User: The target is indole-3-glycerol phosphate synthase from Pyrobaculum neutrophilum.

Target sequence: MDFLVAVKKTVELRLSTEPSPPQRTAPLVDFTKAVGDFGIIAEYKRASPRGVVRLDLPPWAYFAELHSYASAFSVLTEPFWFLGDYRFIPIAKAFKPVLMKDFVIDRRQIEAAYGYGADAVLIIYRLVEREKAMELAEYAQRLGLTPLVEVDNAQDAREVATWGGRVVIGINARDLRTLETNLTRAFDIAKSLRGDVDYIIESGISRPEEVEKACLLYARGVLVGTSLMKNPALAKELKAAAERCLARR

Starting minibinder: MRIVDVYFELEGKELVITFELDDKGKIVHASLLAEDGSDLDDLDLEKLVDKAIEVLNKVVEENK

In silico complex, binder last:
């Protein structure tokens, strides 16, 4: 069974018992504007199906340490495989704009993103296919959220680019079937896109030169998870790399 | 609010699903972890999902 099938089953079960989200109290922020010309999105991720990443770093400590270097935060909210929690969203939101990272298959999850205070929501194109992904992205936009639509190939990226509205394309370096990461392939997809496509590079970024490479390709940003969870001090080097590239553009 | 831990073994690995219930007995959070923090990707994923669903259904029924 590939991971997308497994996670879809556990999400369906979770939704059958999920309580209504709270009323939103945090200001809604334009996520794309907050990321700017090129930004670092720092991800809080306690675990993955490959095991525990780090449990001894509480969310408030992570966000407080990284907010000076990150343009925005990404927060895992999927609880079974990633040990995420919706309640991490308002903690991150106290510092920066927030992307909710989950396996969204239903509008209720987008309502949860809104209610807990996120500004963007992940939609995995391959998880729900074209028509459902469009419906969810349109619904997110109706609530004022930015849909970040994740793709793993250039053809799907170009398809999503035709949708209009305030959509950001996520190029995932991780193969969601095998959980393997291939940053070279993600950069190759990025190189194949026309310069008028707004995208970010997800997964696989761990070094300043990789940040600079994404920036020189005119990505809107990079999303960095495991490397920052394991070594938050890396954030300063990554920010410096982003600044060096922006000074050249 | 209360915490319920349900332990089970699968393929020689000790697992725990931790539930958080609100005052009405609704599940507001659930997570799955190997007790030793090890990888889950060496387990039969279909059996793991089936067992997780079985545990969840039992917790929901017991807390109606």
């Amino acid at each position: 069974m590939d991971f997308l099938v497994a996670v879809k089953k556990t999400v369906e079960l979770r939704l059958s018992t999920e309580p209504s989200p709270p009323q939103r109290t945090a200001p809604l922020v334009d996520f794309t504007k907050a990321v700017g010309d090129f930004g670092i999105i720092a991800e809080y991720k306690r675990a993955s199906p490959r095991g525990v990443v780090r449990l001894d770093l509480p969310p408030w400590a992570y966000f407080a340490e990284l907010h000076s270097y990150a343009s925005a935060f990404s927060v895992l909210t999927e609880p079974f495989w990633f040990l995420g929690d919706y309640r991490f969203i308002p903690i991150a939101k106290a510092f920066k704009p927030v992307l909710m990272k989950d396996f969204v298959i239903d509008r209720r999850q987008i309502e949860a993103a809104y209610g807990y205070g996120a500004d963007a929501v992940l939609i995995i194109y391959r998880l729900v296919e074209r028509e459902k992904a469009m419906e969810l992205a349109e619904y997110a936009q109706r609530l004022g959220l930015t849909p970040l639509v994740e793709v793993d190939n250039a053809q799907d990226a170009r398809e999503v680019a035709t949708w209009g509205g305030r959509v950001v394309i996520g190029i995932n370096a991780r193969d969601l079937r095998t959980l393997e990461t291939n940053l070279t392939r993600a950069f190759d997809i990025a190189k194949s896109l026309r310069g008028d496509v707004d995208y970010i590079i997800e997964s696989g970024i761990s070094r300043p030169e990789e940040v600079e490479k994404a920036c020189l390709l005119y990505a809107r940003g990079v999303l960095v998870g495991t490397s920052l969870m394991k070594n938050p001090a890396l954030a300063k080097e990554l920010k410096a790399a982003a600044e060096r590239c922006l000074a050249r553009r | 609010m209360r915490i319920v831990d349900v332990y089970f073994e699968l393929e020689g690995k000790e697992l725990v699903i931790t539930f958080e219930l609100d005052d009405k007995g609704k599940i507001v959070h659930a997570s799955l972890l190997a007790e030793d923090g090890s990888d889950l990707d060496d387990l039969d994923l279909e059996k793991l999902v089936d067992k997780a669903i079985e545990v969840l259904n039992k917790v929901v029924e017991e807390n109606k």

Model: All structures and binding effects here are computed predictions rather than measurements.

User: The first round makes A52I and L56H in the binder's helix. Would swapping the starting design for this variant improve our hit?

Model: Yes, a large improvement is predicted. A52 has no consistent contact, whereas I52 reaches the target's T10 and F80. Position 56 rests against target L13 as either leucine or histidine. The larger isoleucine plausibly fills empty space, though the mutations arrive together and neither can take sole credit. The gain comes despite the binder's L32 losing a backbone hydrogen bond to target F80. This variant becomes the template.

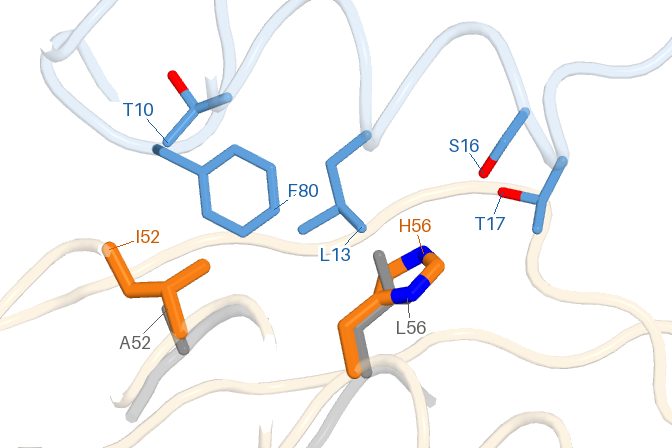
A52I and L56H near target T10, L13 and F80, with old side chains gray, new ones orange and target residues blue. Throughout, dashed lines are the polar contacts of just the one model drawn; the text goes by what most predictions agree on, which may be fewer bonds.

User: Would you expect I53F, in the same helix, to help the binder engage the target?

Model: No, predicted engagement seems unaffected. Isoleucine already lies against the target's L13. Phenylalanine keeps that contact and extends to target K9, but the added surface brings no evident benefit. The template keeps I53.

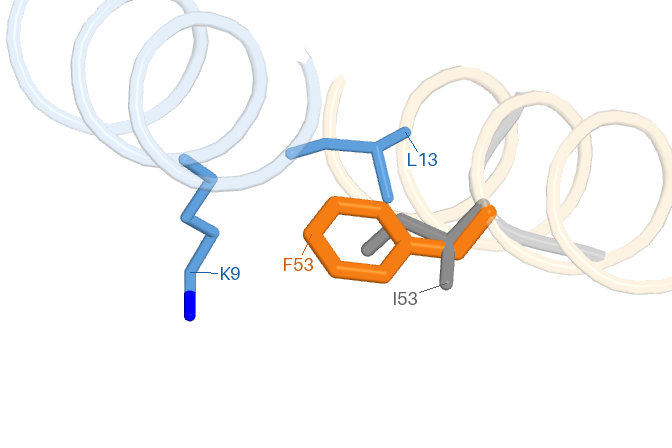
I53F beside target K9 and L13.

User: Does a variant with E20Y in the second strand and L48F in the helix retain less affinity than the template?

Model: Yes, it is predicted to retain far less. In the template, E20 forms a salt bridge with target R87, and L48 sits against target W81. The variant cannot be placed reliably, so its contacts are unknown. Removing the charge or crowding the tryptophan could be responsible, but this round cannot separate them. Both mutations are dropped.

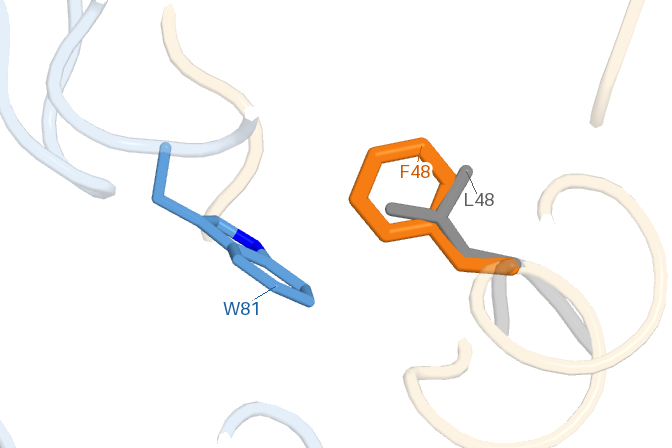
L48F beside target W81.

User: Would adopting V28I, in the third strand, improve our hit?

Model: No, it is modelled as a lateral change. Both side chains meet the target's P19, so the extra carbon finds no new partner. V28 stays.

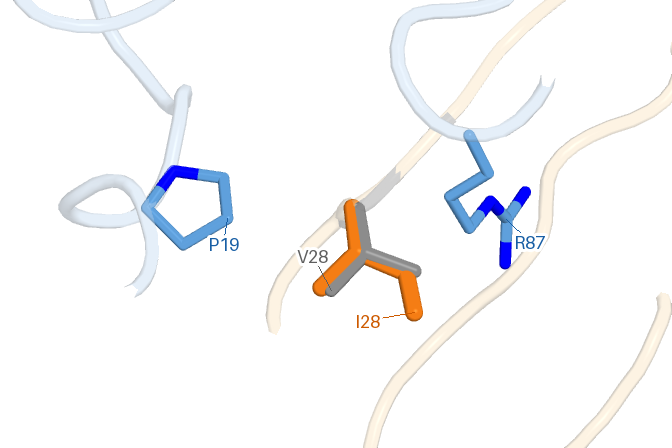
V28I with target P19 and R87.

User: Should L40H, in the binder's loop, help engagement?

Model: No, computed engagement is about the same. L40 touches the target's W81 and makes a backbone hydrogen bond to its P49, while histidine holds no stable contact. The neighbouring binder residue D39 picks up target G51 and V52, which may compensate. The template is unchanged.

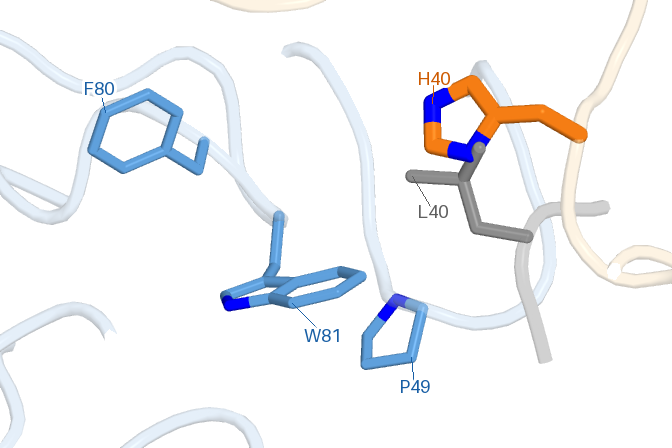
L40H near target P49, F80 and W81.

User: Does L40F retain less affinity than the template?

Model: No, it should retain about as much. Phenylalanine preserves the contact with target W81 but gives up the backbone bond to target P49, while the binder's L33 gains contacts with target L55 and L83. The loop appears to tolerate different side chains here, and L40 remains.

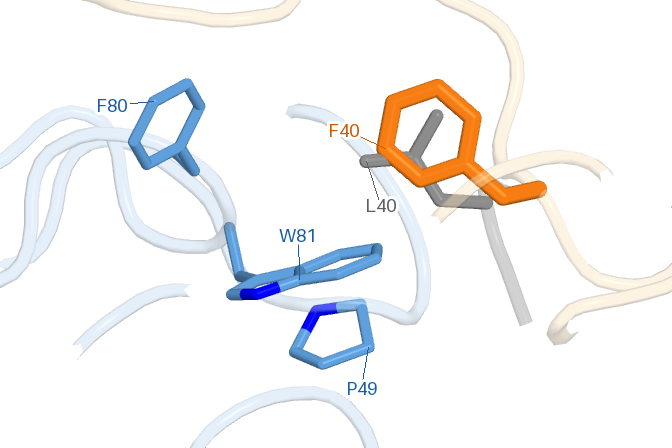
L40F near target P49, F80 and W81.

User: Would combining V28I with the helix mutation L45M give us a better hit?

Model: No, the prediction is a sideways move. I28 again meets target P19. L45 lies against the target's M1, A6 and W81, whereas methionine touches its F3 and A6. That looks like trading one hydrophobic patch for another, and neither mutation is kept.

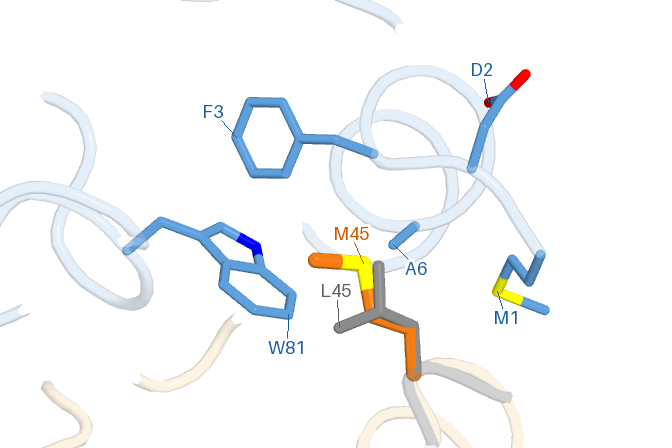
L45M among target M1, F3, A6 and W81.

User: Would you expect H29K, in the third strand, to help?

Model: No, modelled binding hardly changes. Histidine hydrogen-bonds to the target's D85 and the backbone of its G84. Lysine forms a salt bridge with that aspartate instead, but also brings positive charge close to target R87. Attraction and repulsion may cancel, and H29 stays.

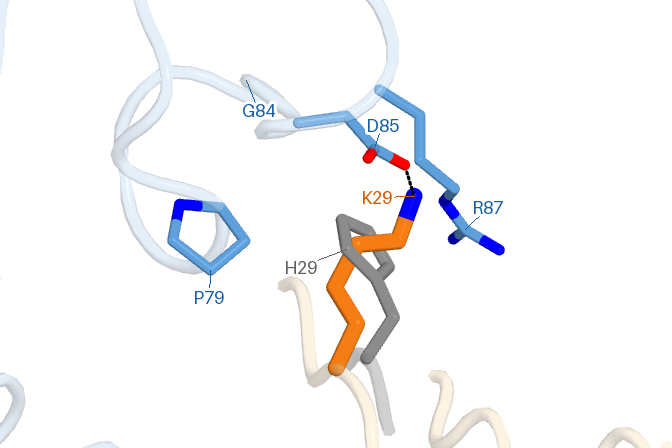
H29K with target P79, G84, D85 and R87.

User: Does the loop mutation S38Y leave less affinity than the template has?

Model: No, predicted affinity is similar. Serine only grazes target G51. Tyrosine spreads over the target's A47, G51, V52 and L83, with hydrogen bonds to the backbone at G51 and F80. Meanwhile the binder's H29 and G37 lose hydrogen bonds, perhaps offsetting the gain. S38Y is not carried forward.

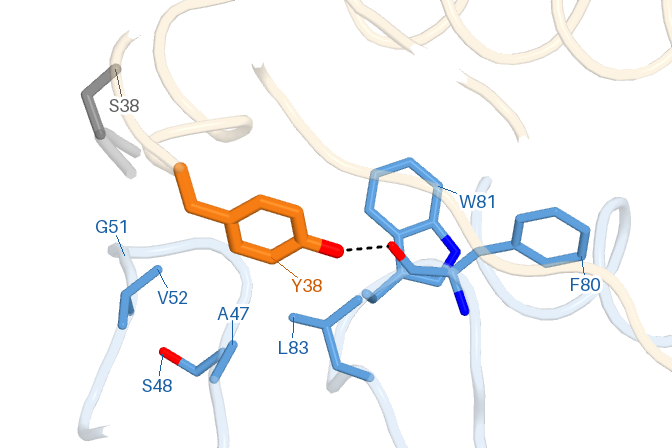
S38Y among target A47, G51, V52, F80 and L83.

User: Would swapping the template for the third-strand variant L32I improve our hit?

Model: No, it is a predicted setback. Both isomers contact the target's F80, and I32 even adds a backbone hydrogen bond to it, so the contacts do not explain the loss. Branching closer to the backbone may fit less comfortably against the ring. L32 stays.

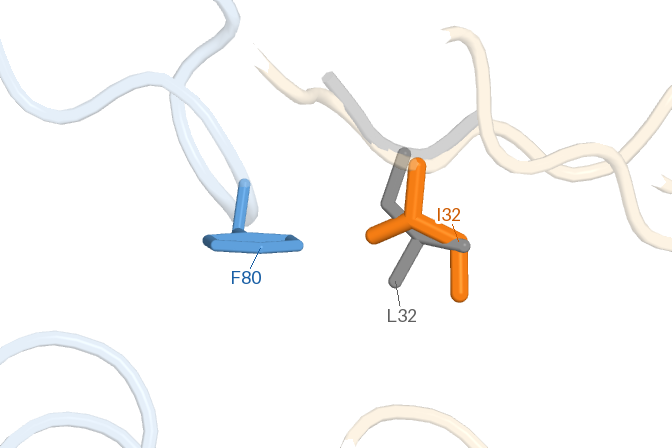
L32I beside target F80.

User: Is H56F, in the helix, likely to help engagement?

Model: No, it is expected to make little difference. Histidine touches the target's L13, and phenylalanine adds its T17 and F80. However, the binder's I53 loses contact with target L13, so packing may simply be redistributed. The template keeps H56.

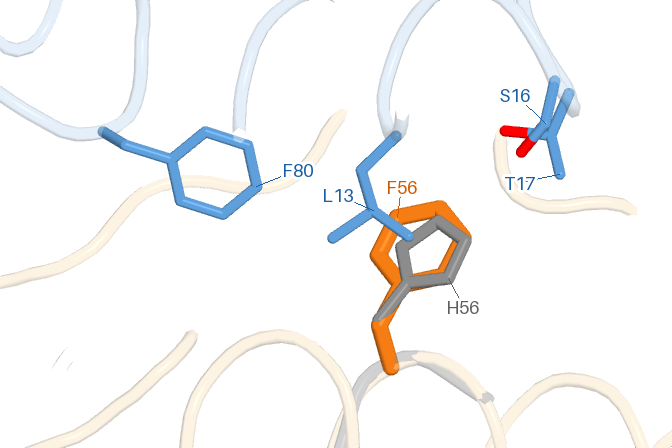
H56F with target L13, T17 and F80.

User: Does the loop variant D41L retain less affinity than the template?

Model: No, it is predicted to hold slightly more. Aspartate makes a salt bridge with target R50 and a backbone hydrogen bond with target P49. Leucine gives up both bonds but lies against those residues, keeps touching target L179 and newly reaches target F3. Nonpolar packing seems to suit this spot a little better than charge. D41L joins the template.

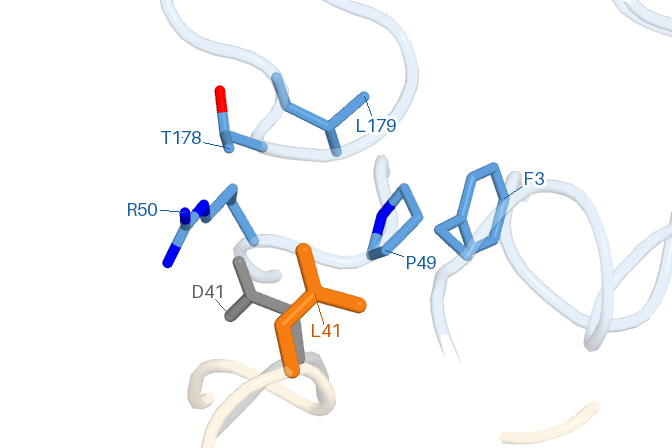
D41L among target F3, P49, R50 and L179.

User: Would H56F improve our hit on this updated template?

Model: No, it again comes out level in the predictions. Here histidine touches the target's L13 and T17 and hydrogen-bonds to the threonine. Phenylalanine exchanges that bond for contact with target F80, and binder I53 again loses target L13. The trade appears even, so H56 remains.

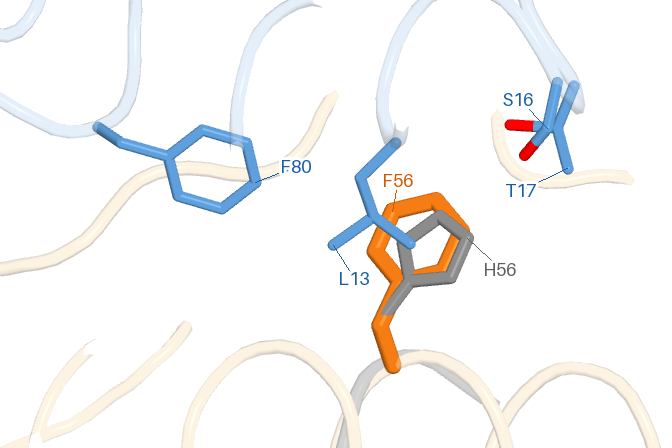
H56F near target L13, S16, T17 and F80.

User: Would you expect L32Y to help the binder engage?

Model: No, it should hinder engagement slightly. Tyrosine meets target F80 as leucine does, but the binder's H29 loses its hydrogen bonds to target G84 and D85. Together with L32I, this suggests that the site prefers leucine's particular shape, which the template retains.

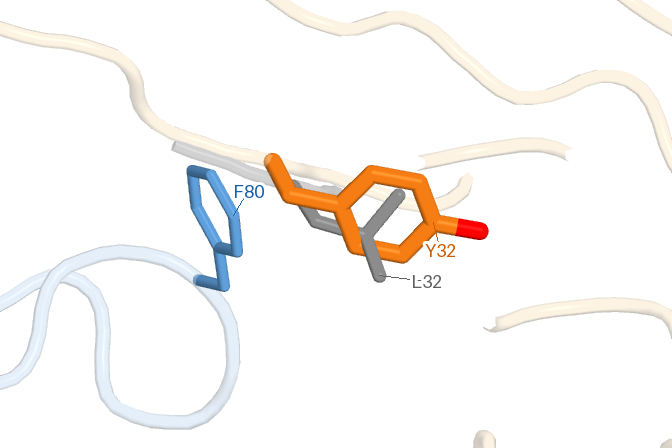
L32Y beside target F80.

User: Does L33I, next along the strand, cost any affinity?

Model: No, computed affinity stays about level. Leucine only brushes the target's V52 and L83, while isoleucine settles against that valine. Contacts shift both ways elsewhere: binder L45 gains target F3, and binder D39 loses a salt bridge with target R50. L33 is kept.

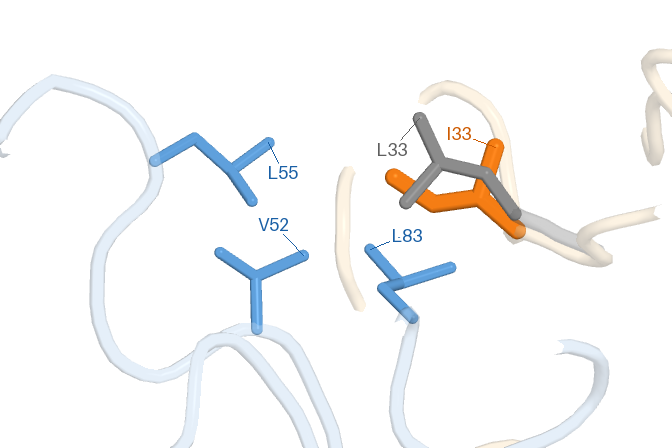
L33I with target V52, L55 and L83.

User: Would swapping the template for the loop variant L41M improve our hit?

Model: Yes, an improvement is predicted. Methionine keeps leucine's contacts with the target's F3 and P49, lets go of its R50 and L179, and restores the backbone hydrogen bond to P49. Aspartate has that bond without reaching the phenylalanine, and leucine has the reverse, so a flexible, unbranched side chain may allow both at once. M41 enters the template.

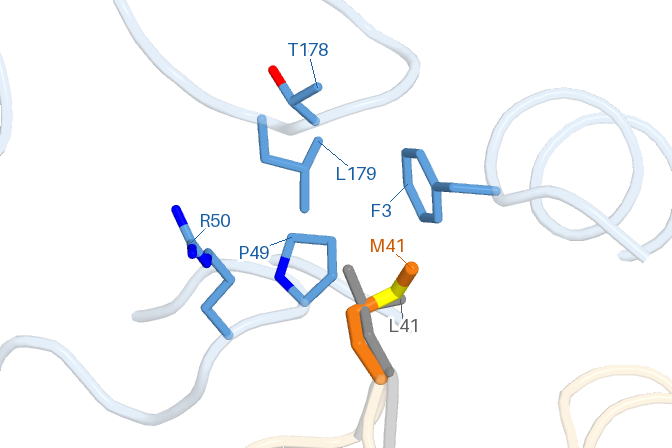
L41M among target F3, P49, R50 and L179.

User: Should D39G, in the same loop, help engagement?

Model: No, engagement seems unaffected in the model. Aspartate rests against the target's R50, while glycine only skims its P49, R50 and G51. The side chain apparently contributes little on balance, and the template keeps D39.

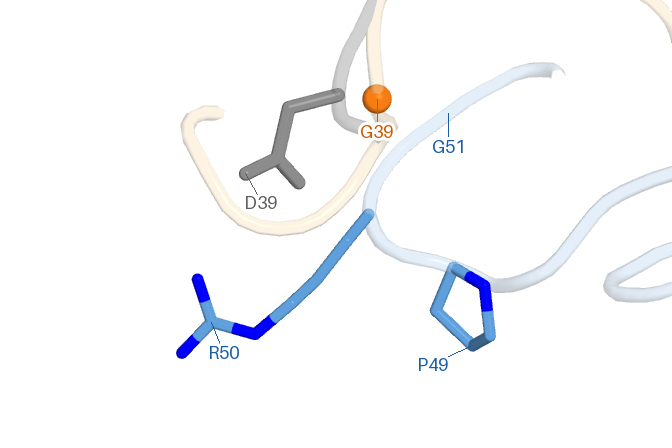
D39G near target P49, R50 and G51.

User: Which design comes out best overall?

Model: The one carrying A52I, L56H and D41M relative to the start. It is predicted to bind far better than the starting design, with a confidently modelled interface.

Its sequence: MRIVDVYFELEGKELVITFELDDKGKIVHASLLAEDGSDLMDLDLEKLVDKIIEVHNKVVEENK

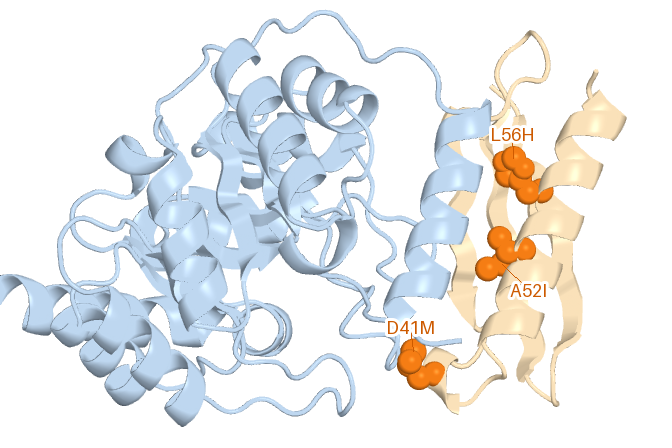
The whole final complex, with the target pale blue, the binder pale orange and the changed side chains M41, I52 and H56 as orange spheres.

User: What does this target want from a binder?

Model: The predictions favor a largely aliphatic surface over the target's F80 and W81. The binder's A30, L32 and I52 cover the phenylalanine, and its L40, L45, L48 and V49 surround the tryptophan. The binder's helix also follows the target's helix from A6 to T17, where the pairing of a branched hydrophobe at 52 with histidine at 56 gives the largest predicted gain. Phenylalanine does about as well at 56.

In the binder's loop, the predictions favor a flexible hydrophobe at 41 that reaches target F3 while the backbone bonds to target P49. At the polar edge, binder E20 pairs with target R87, and either histidine or lysine at binder position 29 suits target D85.

They argue against replacing the binder's L32 with isoleucine or, more mildly, tyrosine, and strongly against combining E20Y with L48F. Extra contact alone is a poor guide: aromatic rings at binder positions 38, 53 and 56 touch more of the target without improving predicted binding.